An antibody Fv against an AlpA family phage regulatory protein

Target, from Gammaproteobacteria: MNEQQTHPQPIRILRLPDLKEKIRLGRSAIYDMISRGEFPQQIKLSAKSSGWIESEVEIWLLERAALRDGKTAGNTKNAA

Starting Fv: VH: QVQLQQSGTELKKPGASVKISCKATGYTIRYMRMEWIKQRPGHGLEWIGEIFPYYDTRNYNENFKGKATFTANTSSNTVYMQLSSLTSEDSAVYYCARSNYNRVLAYWGQGTLVTVSA VL: DIVMTQSQKFMSTSVGDRVSVTCKASQNVNNYLAWYQEKPGQSPKTLIYSVSHRYSGVPDRFTGSASGTDFTLTITNVQSEDLAEYFCQQSYSLPLTFGGGTKLEIK

The site centred on the target helix spanning Glu56 to Asp69, where Ile59, Leu62 and Ala66 offered a nonpolar surface among acidic side chains. The heavy chain (HC) covered this helix, while the light chain (LC) met Glu56 and the neighbouring loop from Gly37 to Gln41. Residues without a chain label are the target's, and numbering is sequential along each chain. All structures and binding outcomes here were computed, and none came from an assay.

Each mutant was made from the template, the best design up to that point. With HC threonine 28 to alanine and HC aspartate 56 to glycine, the Fv was predicted to bind more avidly. In CDR-H1, HC Ala28 kept the backbone hydrogen bond to Ala66 and the contact with Asp69 but no longer packed against Ala66, and HC Met32 gained Leu62. HC position 56 made no steady contact either way, though removing a carboxylate may have suited this acidic site. Both substitutions entered the template, their contributions unresolved.

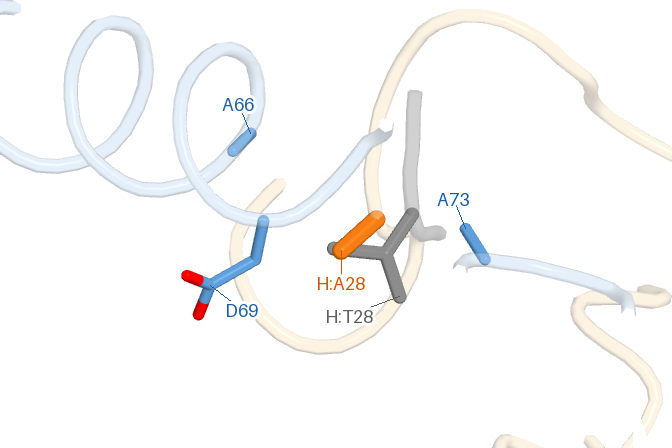
HC threonine 28 to alanine, with the old side chain gray, the new one orange, and target Ala66, Asp69 and Ala73 blue. Here and below, any dashes link polar atoms that lie close in one sampled model; the text follows the consensus of the predictions, so the two can differ.

The mutant with HC tyrosine 31 to serine and LC tyrosine 32 to histidine greatly underperformed the template in predicted binding. HC Tyr31 had lain across Leu62, Ala65 and Ala66 and hydrogen-bonded to Asp69, while LC Tyr32 had bonded to Glu56. No reliable pose emerged, and either loss could have been responsible.

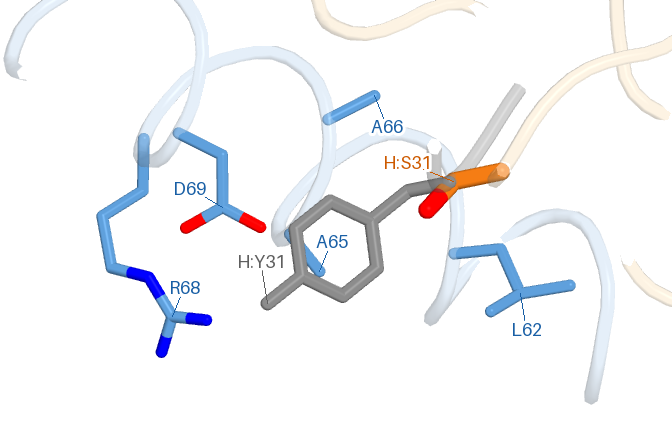
HC tyrosine 31 to serine, with target Leu62, Ala65, Ala66 and Asp69.

The modelled complex bearing HC tyrosine 31 to lysine and HC asparagine 59 to tyrosine was likely far looser than the template's. HC Asn59 had made no steady contact, so suspicion fell on the missing ring, whose flat surface lysine cannot supply. The mutant could not be placed with confidence.

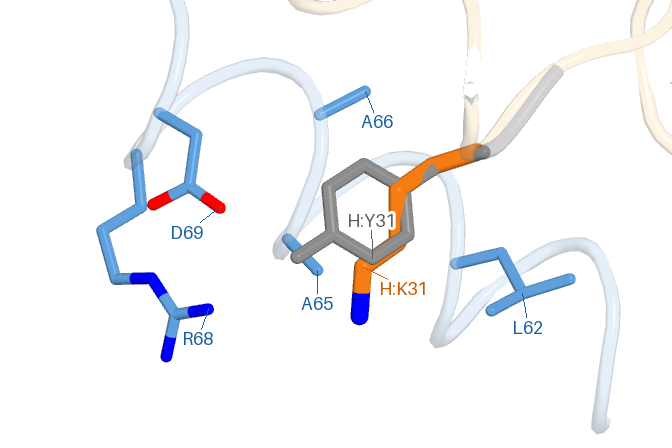
HC tyrosine 31 to lysine, laid onto the template's pose, with target Leu62, Ala66 and Asp69.

Given HC alanine 28 back to threonine and HC tyrosine 101 to phenylalanine, the mutant was expected to fall far short of the template. HC Tyr101, in CDR-H3, had sat between loop and helix against Pro40, Glu56, Ile59 and Trp60. Phenylalanine left Glu56 for Glu38 and Phe39, the pose moved, and the losses included a salt bridge from HC Arg30 to Asp69. The hydroxyl may have helped seat the ring, although the reversion confounded that reading.

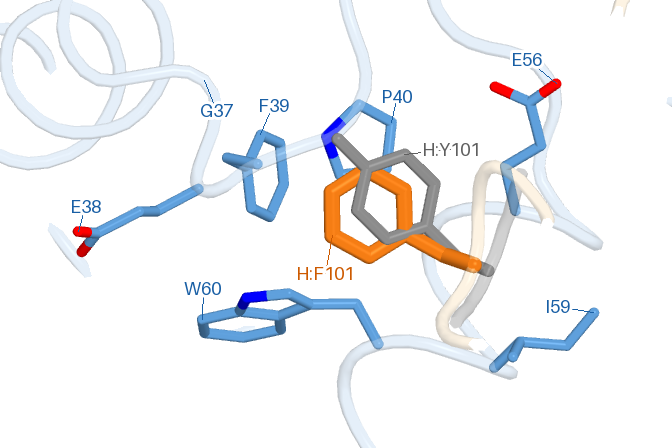
HC tyrosine 101 to phenylalanine, with target Phe39, Pro40, Glu56 and Trp60.

With HC arginine 58 to glutamine and HC tyrosine 101 to methionine, the Fv was predicted to bind much less avidly. HC position 58 had no steady partner before or after. Methionine lost Trp60, and as the Fv shifted, LC Asn31 let go of Gln41 and LC His53 of Gly37. A flexible chain apparently replaced the ring poorly.

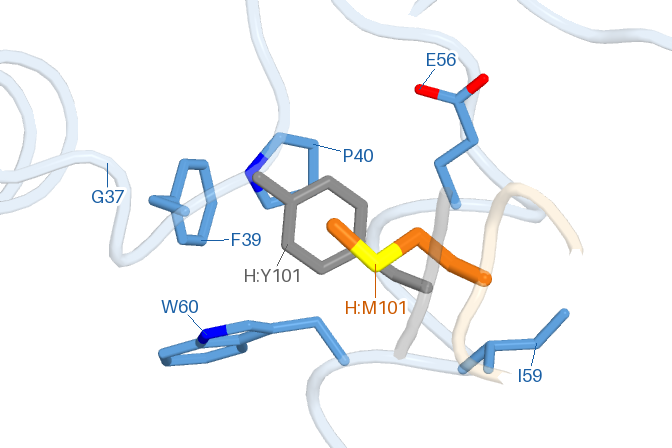
HC tyrosine 101 to methionine, with target Pro40, Glu56, Ile59 and Trp60.

Combining HC tyrosine 31 to glutamine with HC tyrosine 101 to methionine gave computed binding far below the template's. This removed aromatic packing at both ends of the helical site, and left no trustworthy pose to inspect.

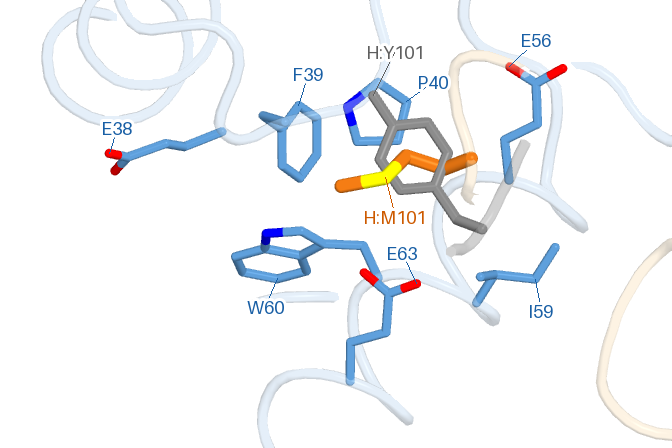
HC tyrosine 101 to methionine, with target Pro40, Ile59, Trp60 and Glu63.

The complex carrying HC threonine 57 to alanine and HC tyrosine 101 to lysine was predicted to be much looser. Neither residue at HC position 57 held the target. Lysine lay against Phe39, Pro40, Ile59 and Trp60 without engaging Glu56, which probably left its charge poorly compensated in nonpolar surroundings.

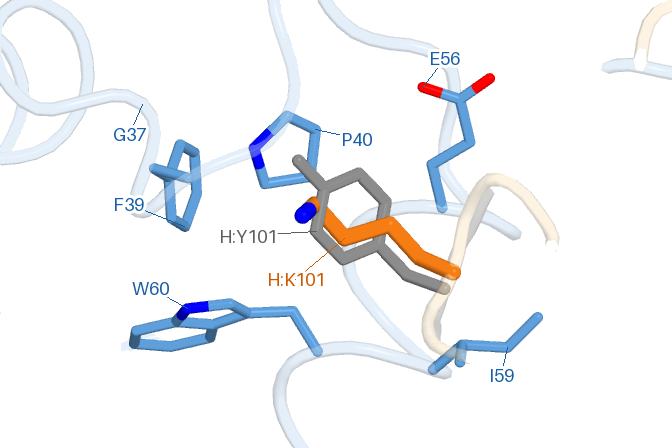
HC tyrosine 101 to lysine, with target Phe39, Pro40, Ile59 and Trp60.

Given HC arginine 30 to lysine and HC tyrosine 31 to phenylalanine, binding was expected to fall short of the template's. Phenylalanine preserved the ring's packing but could not hydrogen-bond to Asp69, and lysine only grazed the carboxylate that arginine had paired with. The weakened polar hold on Asp69 was the likely cost.

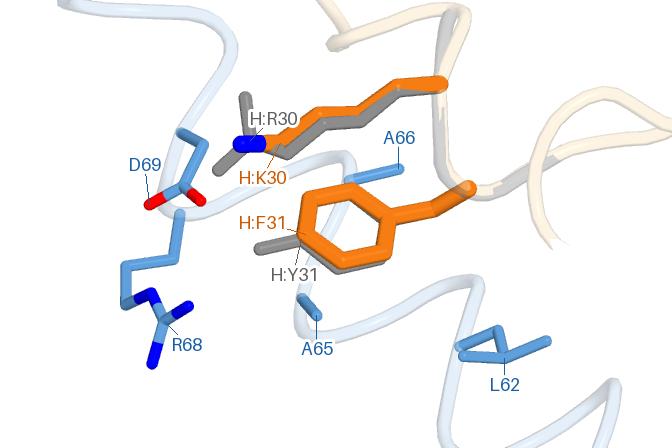
HC arginine 30 to lysine and HC tyrosine 31 to phenylalanine, with target Leu62, Ala66 and Asp69.

With HC methionine 32 to isoleucine and LC tyrosine 32 to asparagine, the Fv was modelled as binding less avidly. The shorter, branched isoleucine kept Glu63 and Ala66 but lost Leu62. In CDR-L1, asparagine gave up tyrosine's packing and hydrogen bond with Glu56, and neighbouring LC Asn31 lost Gln41. Either chain could have accounted for the decline.

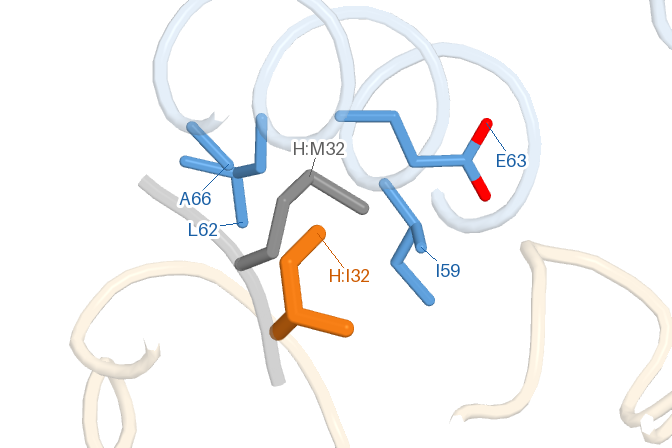
HC methionine 32 to isoleucine, with target Leu62, Glu63 and Ala66.

The mutant with HC arginine 30 to lysine and HC threonine 57 to serine paralleled the template in predicted binding and was not kept. HC position 57 stayed out of steady contact, and lysine again scarcely reached Asp69. The salt bridge therefore looked dispensable, which pointed to the HC Tyr31 hydroxyl as the more important loss when the two had gone together.

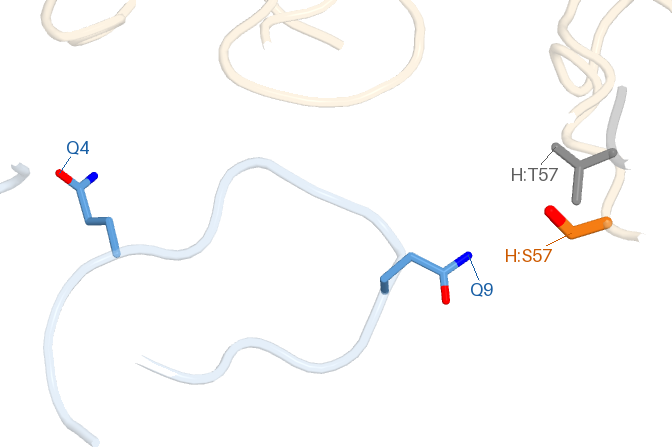
HC threonine 57 to serine, with target Gln4 and Gln9.

The modelled complex bearing LC histidine 53 to phenylalanine and LC tyrosine 92 to leucine was likely tighter than the template's. In CDR-L2, phenylalanine gave up histidine's hydrogen bond to Gln41 but rested on Arg36 as well as Gly37, perhaps covering that helix end better with its larger, nonpolar ring. Elsewhere, HC Tyr55 gained a hydrogen bond to Glu58. LC position 92, in CDR-L3, made no steady contact but could have acted indirectly. Both substitutions joined the template.

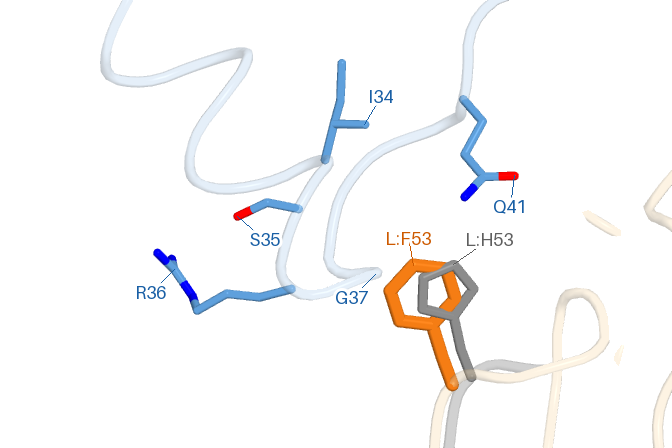
LC histidine 53 to phenylalanine, with target Arg36, Gly37 and Gln41.

Given HC tyrosine 31 to valine and HC tyrosine 101 to asparagine, the mutant was expected to fall far below the new template. Its placement was uncertain, but such small side chains presumably could not span the surfaces the tyrosines had covered.

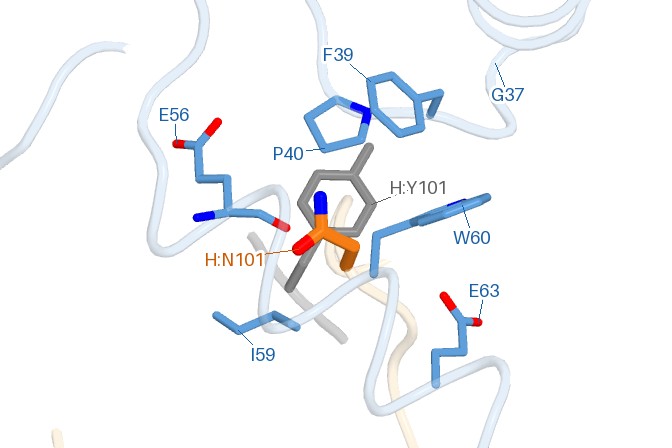
HC tyrosine 101 to asparagine, with target Pro40, Glu56, Ile59 and Trp60.

With HC methionine 32 to leucine and HC asparagine 102 to glutamine, the Fv was predicted to bind much as before, and the template stood. Leucine retained Leu62, which isoleucine had missed, along with Glu63 and Ala66, so aliphatic reach seemed to matter more than sulfur. HC position 102 had no steady contact, and HC Tyr101 picked up Phe39 without evident benefit.

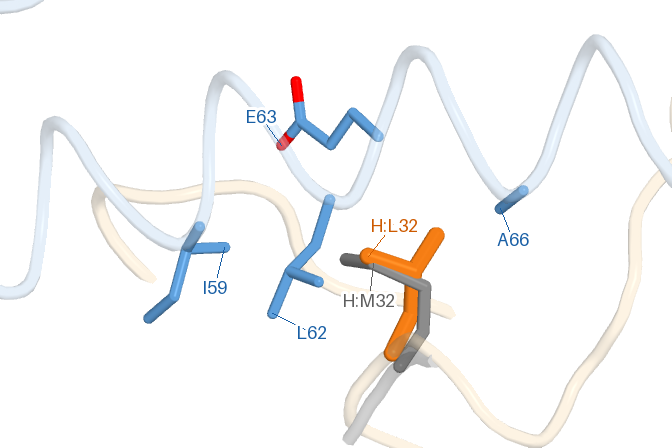
HC methionine 32 to leucine, with target Leu62, Glu63 and Ala66.

The mutant with HC tyrosine 31 to tryptophan and LC tyrosine 49 to leucine greatly underperformed the template in computed binding. LC Tyr49, a framework residue, had rested on Gly37 and hydrogen-bonded to its backbone, a bond that leucine's side chain cannot make. Tryptophan may also have been too bulky against the helix, but no dependable pose was available to judge.

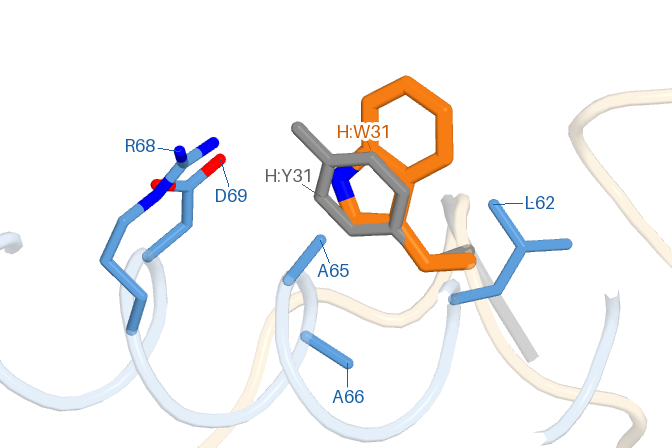
HC tyrosine 31 to tryptophan, laid onto the template's pose, with target Leu62, Ala66 and Asp69.

The complex carrying HC threonine 57 to glutamine and HC tyrosine 101 to methionine was predicted to be far looser. Glutamine lost a contact that HC Thr57 made with Thr6 in this template. Methionine reached Phe39 but again missed Trp60, suggesting that the position needed to engage Trp60 and Glu56 together, as only tyrosine had been seen to do.

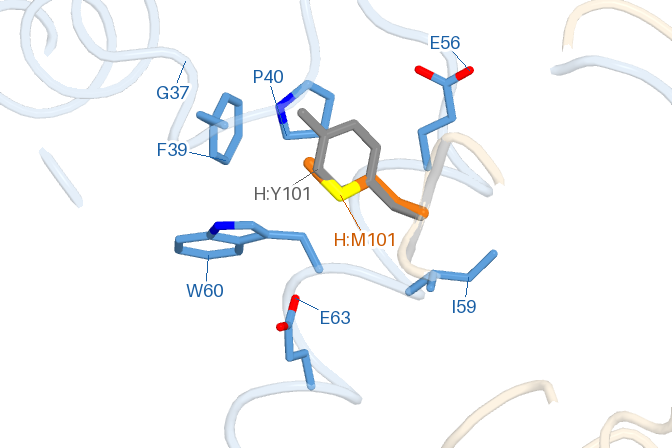
HC tyrosine 101 to methionine, with target Phe39, Pro40, Glu56 and Trp60.

Given HC phenylalanine 52 to leucine and HC tyrosine 55 to arginine, binding was expected to fall far short of the template's. These CDR-H2 rings had covered Ile59 and Leu62, with the tyrosine bonded to Glu58, whereas their replacements merely brushed those residues. The Fv moved, and although HC Tyr101 gained Phe39, HC Tyr27 and HC Ala28 came off the helix. The aromatic pair may thus have helped position CDR-H1.

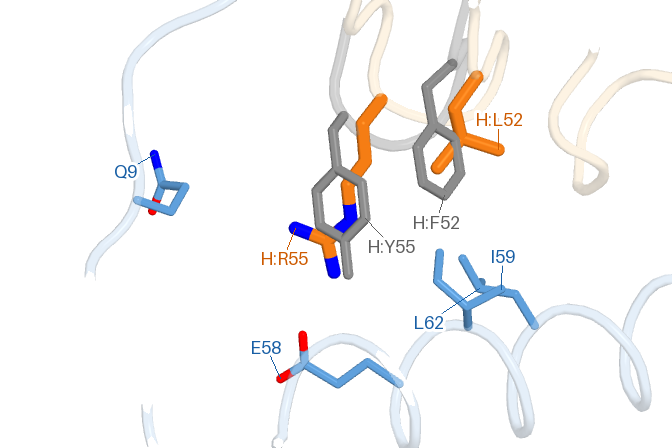
HC phenylalanine 52 to leucine and HC tyrosine 55 to arginine, with target Glu58, Ile59 and Leu62.

With HC tyrosine 54 to phenylalanine and LC asparagine 31 to glutamine, predicted binding was about unchanged, and neither was kept. Phenylalanine still lay against Leu62, so this hydroxyl seemed unnecessary. Glutamine leaned on Gln41 and hydrogen-bonded to the Gln42 backbone, apparently an even trade for asparagine's bond to Gln41.

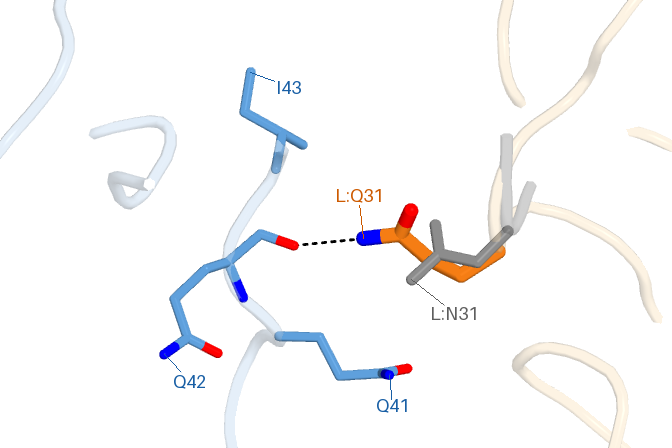
LC asparagine 31 to glutamine, with target Gln41, Gln42 and Ile43.

The best design carried HC Ala28, HC Gly56, LC Phe53 and LC Leu92. It was predicted to bind far better than the starting Fv, with moderate confidence in the interface.

Final Fv: VH: QVQLQQSGTELKKPGASVKISCKATGYAIRYMRMEWIKQRPGHGLEWIGEIFPYYGTRNYNENFKGKATFTANTSSNTVYMQLSSLTSEDSAVYYCARSNYNRVLAYWGQGTLVTVSA VL: DIVMTQSQKFMSTSVGDRVSVTCKASQNVNNYLAWYQEKPGQSPKTLIYSVSFRYSGVPDRFTGSASGTDFTLTITNVQSEDLAEYFCQQSLSLPLTFGGGTKLEIK

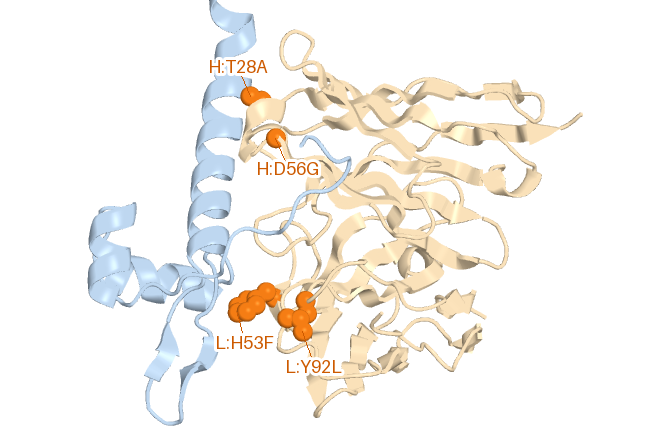
The final complex, with the target pale blue, the Fv pale orange and the side chains changed from the start as orange spheres.

The predictions favored aromatic cover along the target helix, with hydroxyls meeting its acidic side chains, although paired substitutions made each assignment an inference. Tyrosine was preferred at HC 31, over Leu62 to Asp69, and at HC 101, among Pro40, Glu56, Ile59 and Trp60. Support came from HC Phe52 and HC Tyr55, methionine or leucine at HC 32, LC Tyr32 against Glu56, and LC Tyr49 and LC Phe53 around Gly37. Conservative substitutions were tolerated at HC 30, HC 54 and LC 31. The changes to avoid were trading the core rings for small, flexible or charged side chains, and replacing HC Tyr31 or HC Tyr101 even with another aromatic, since every mutant that did so lost predicted binding.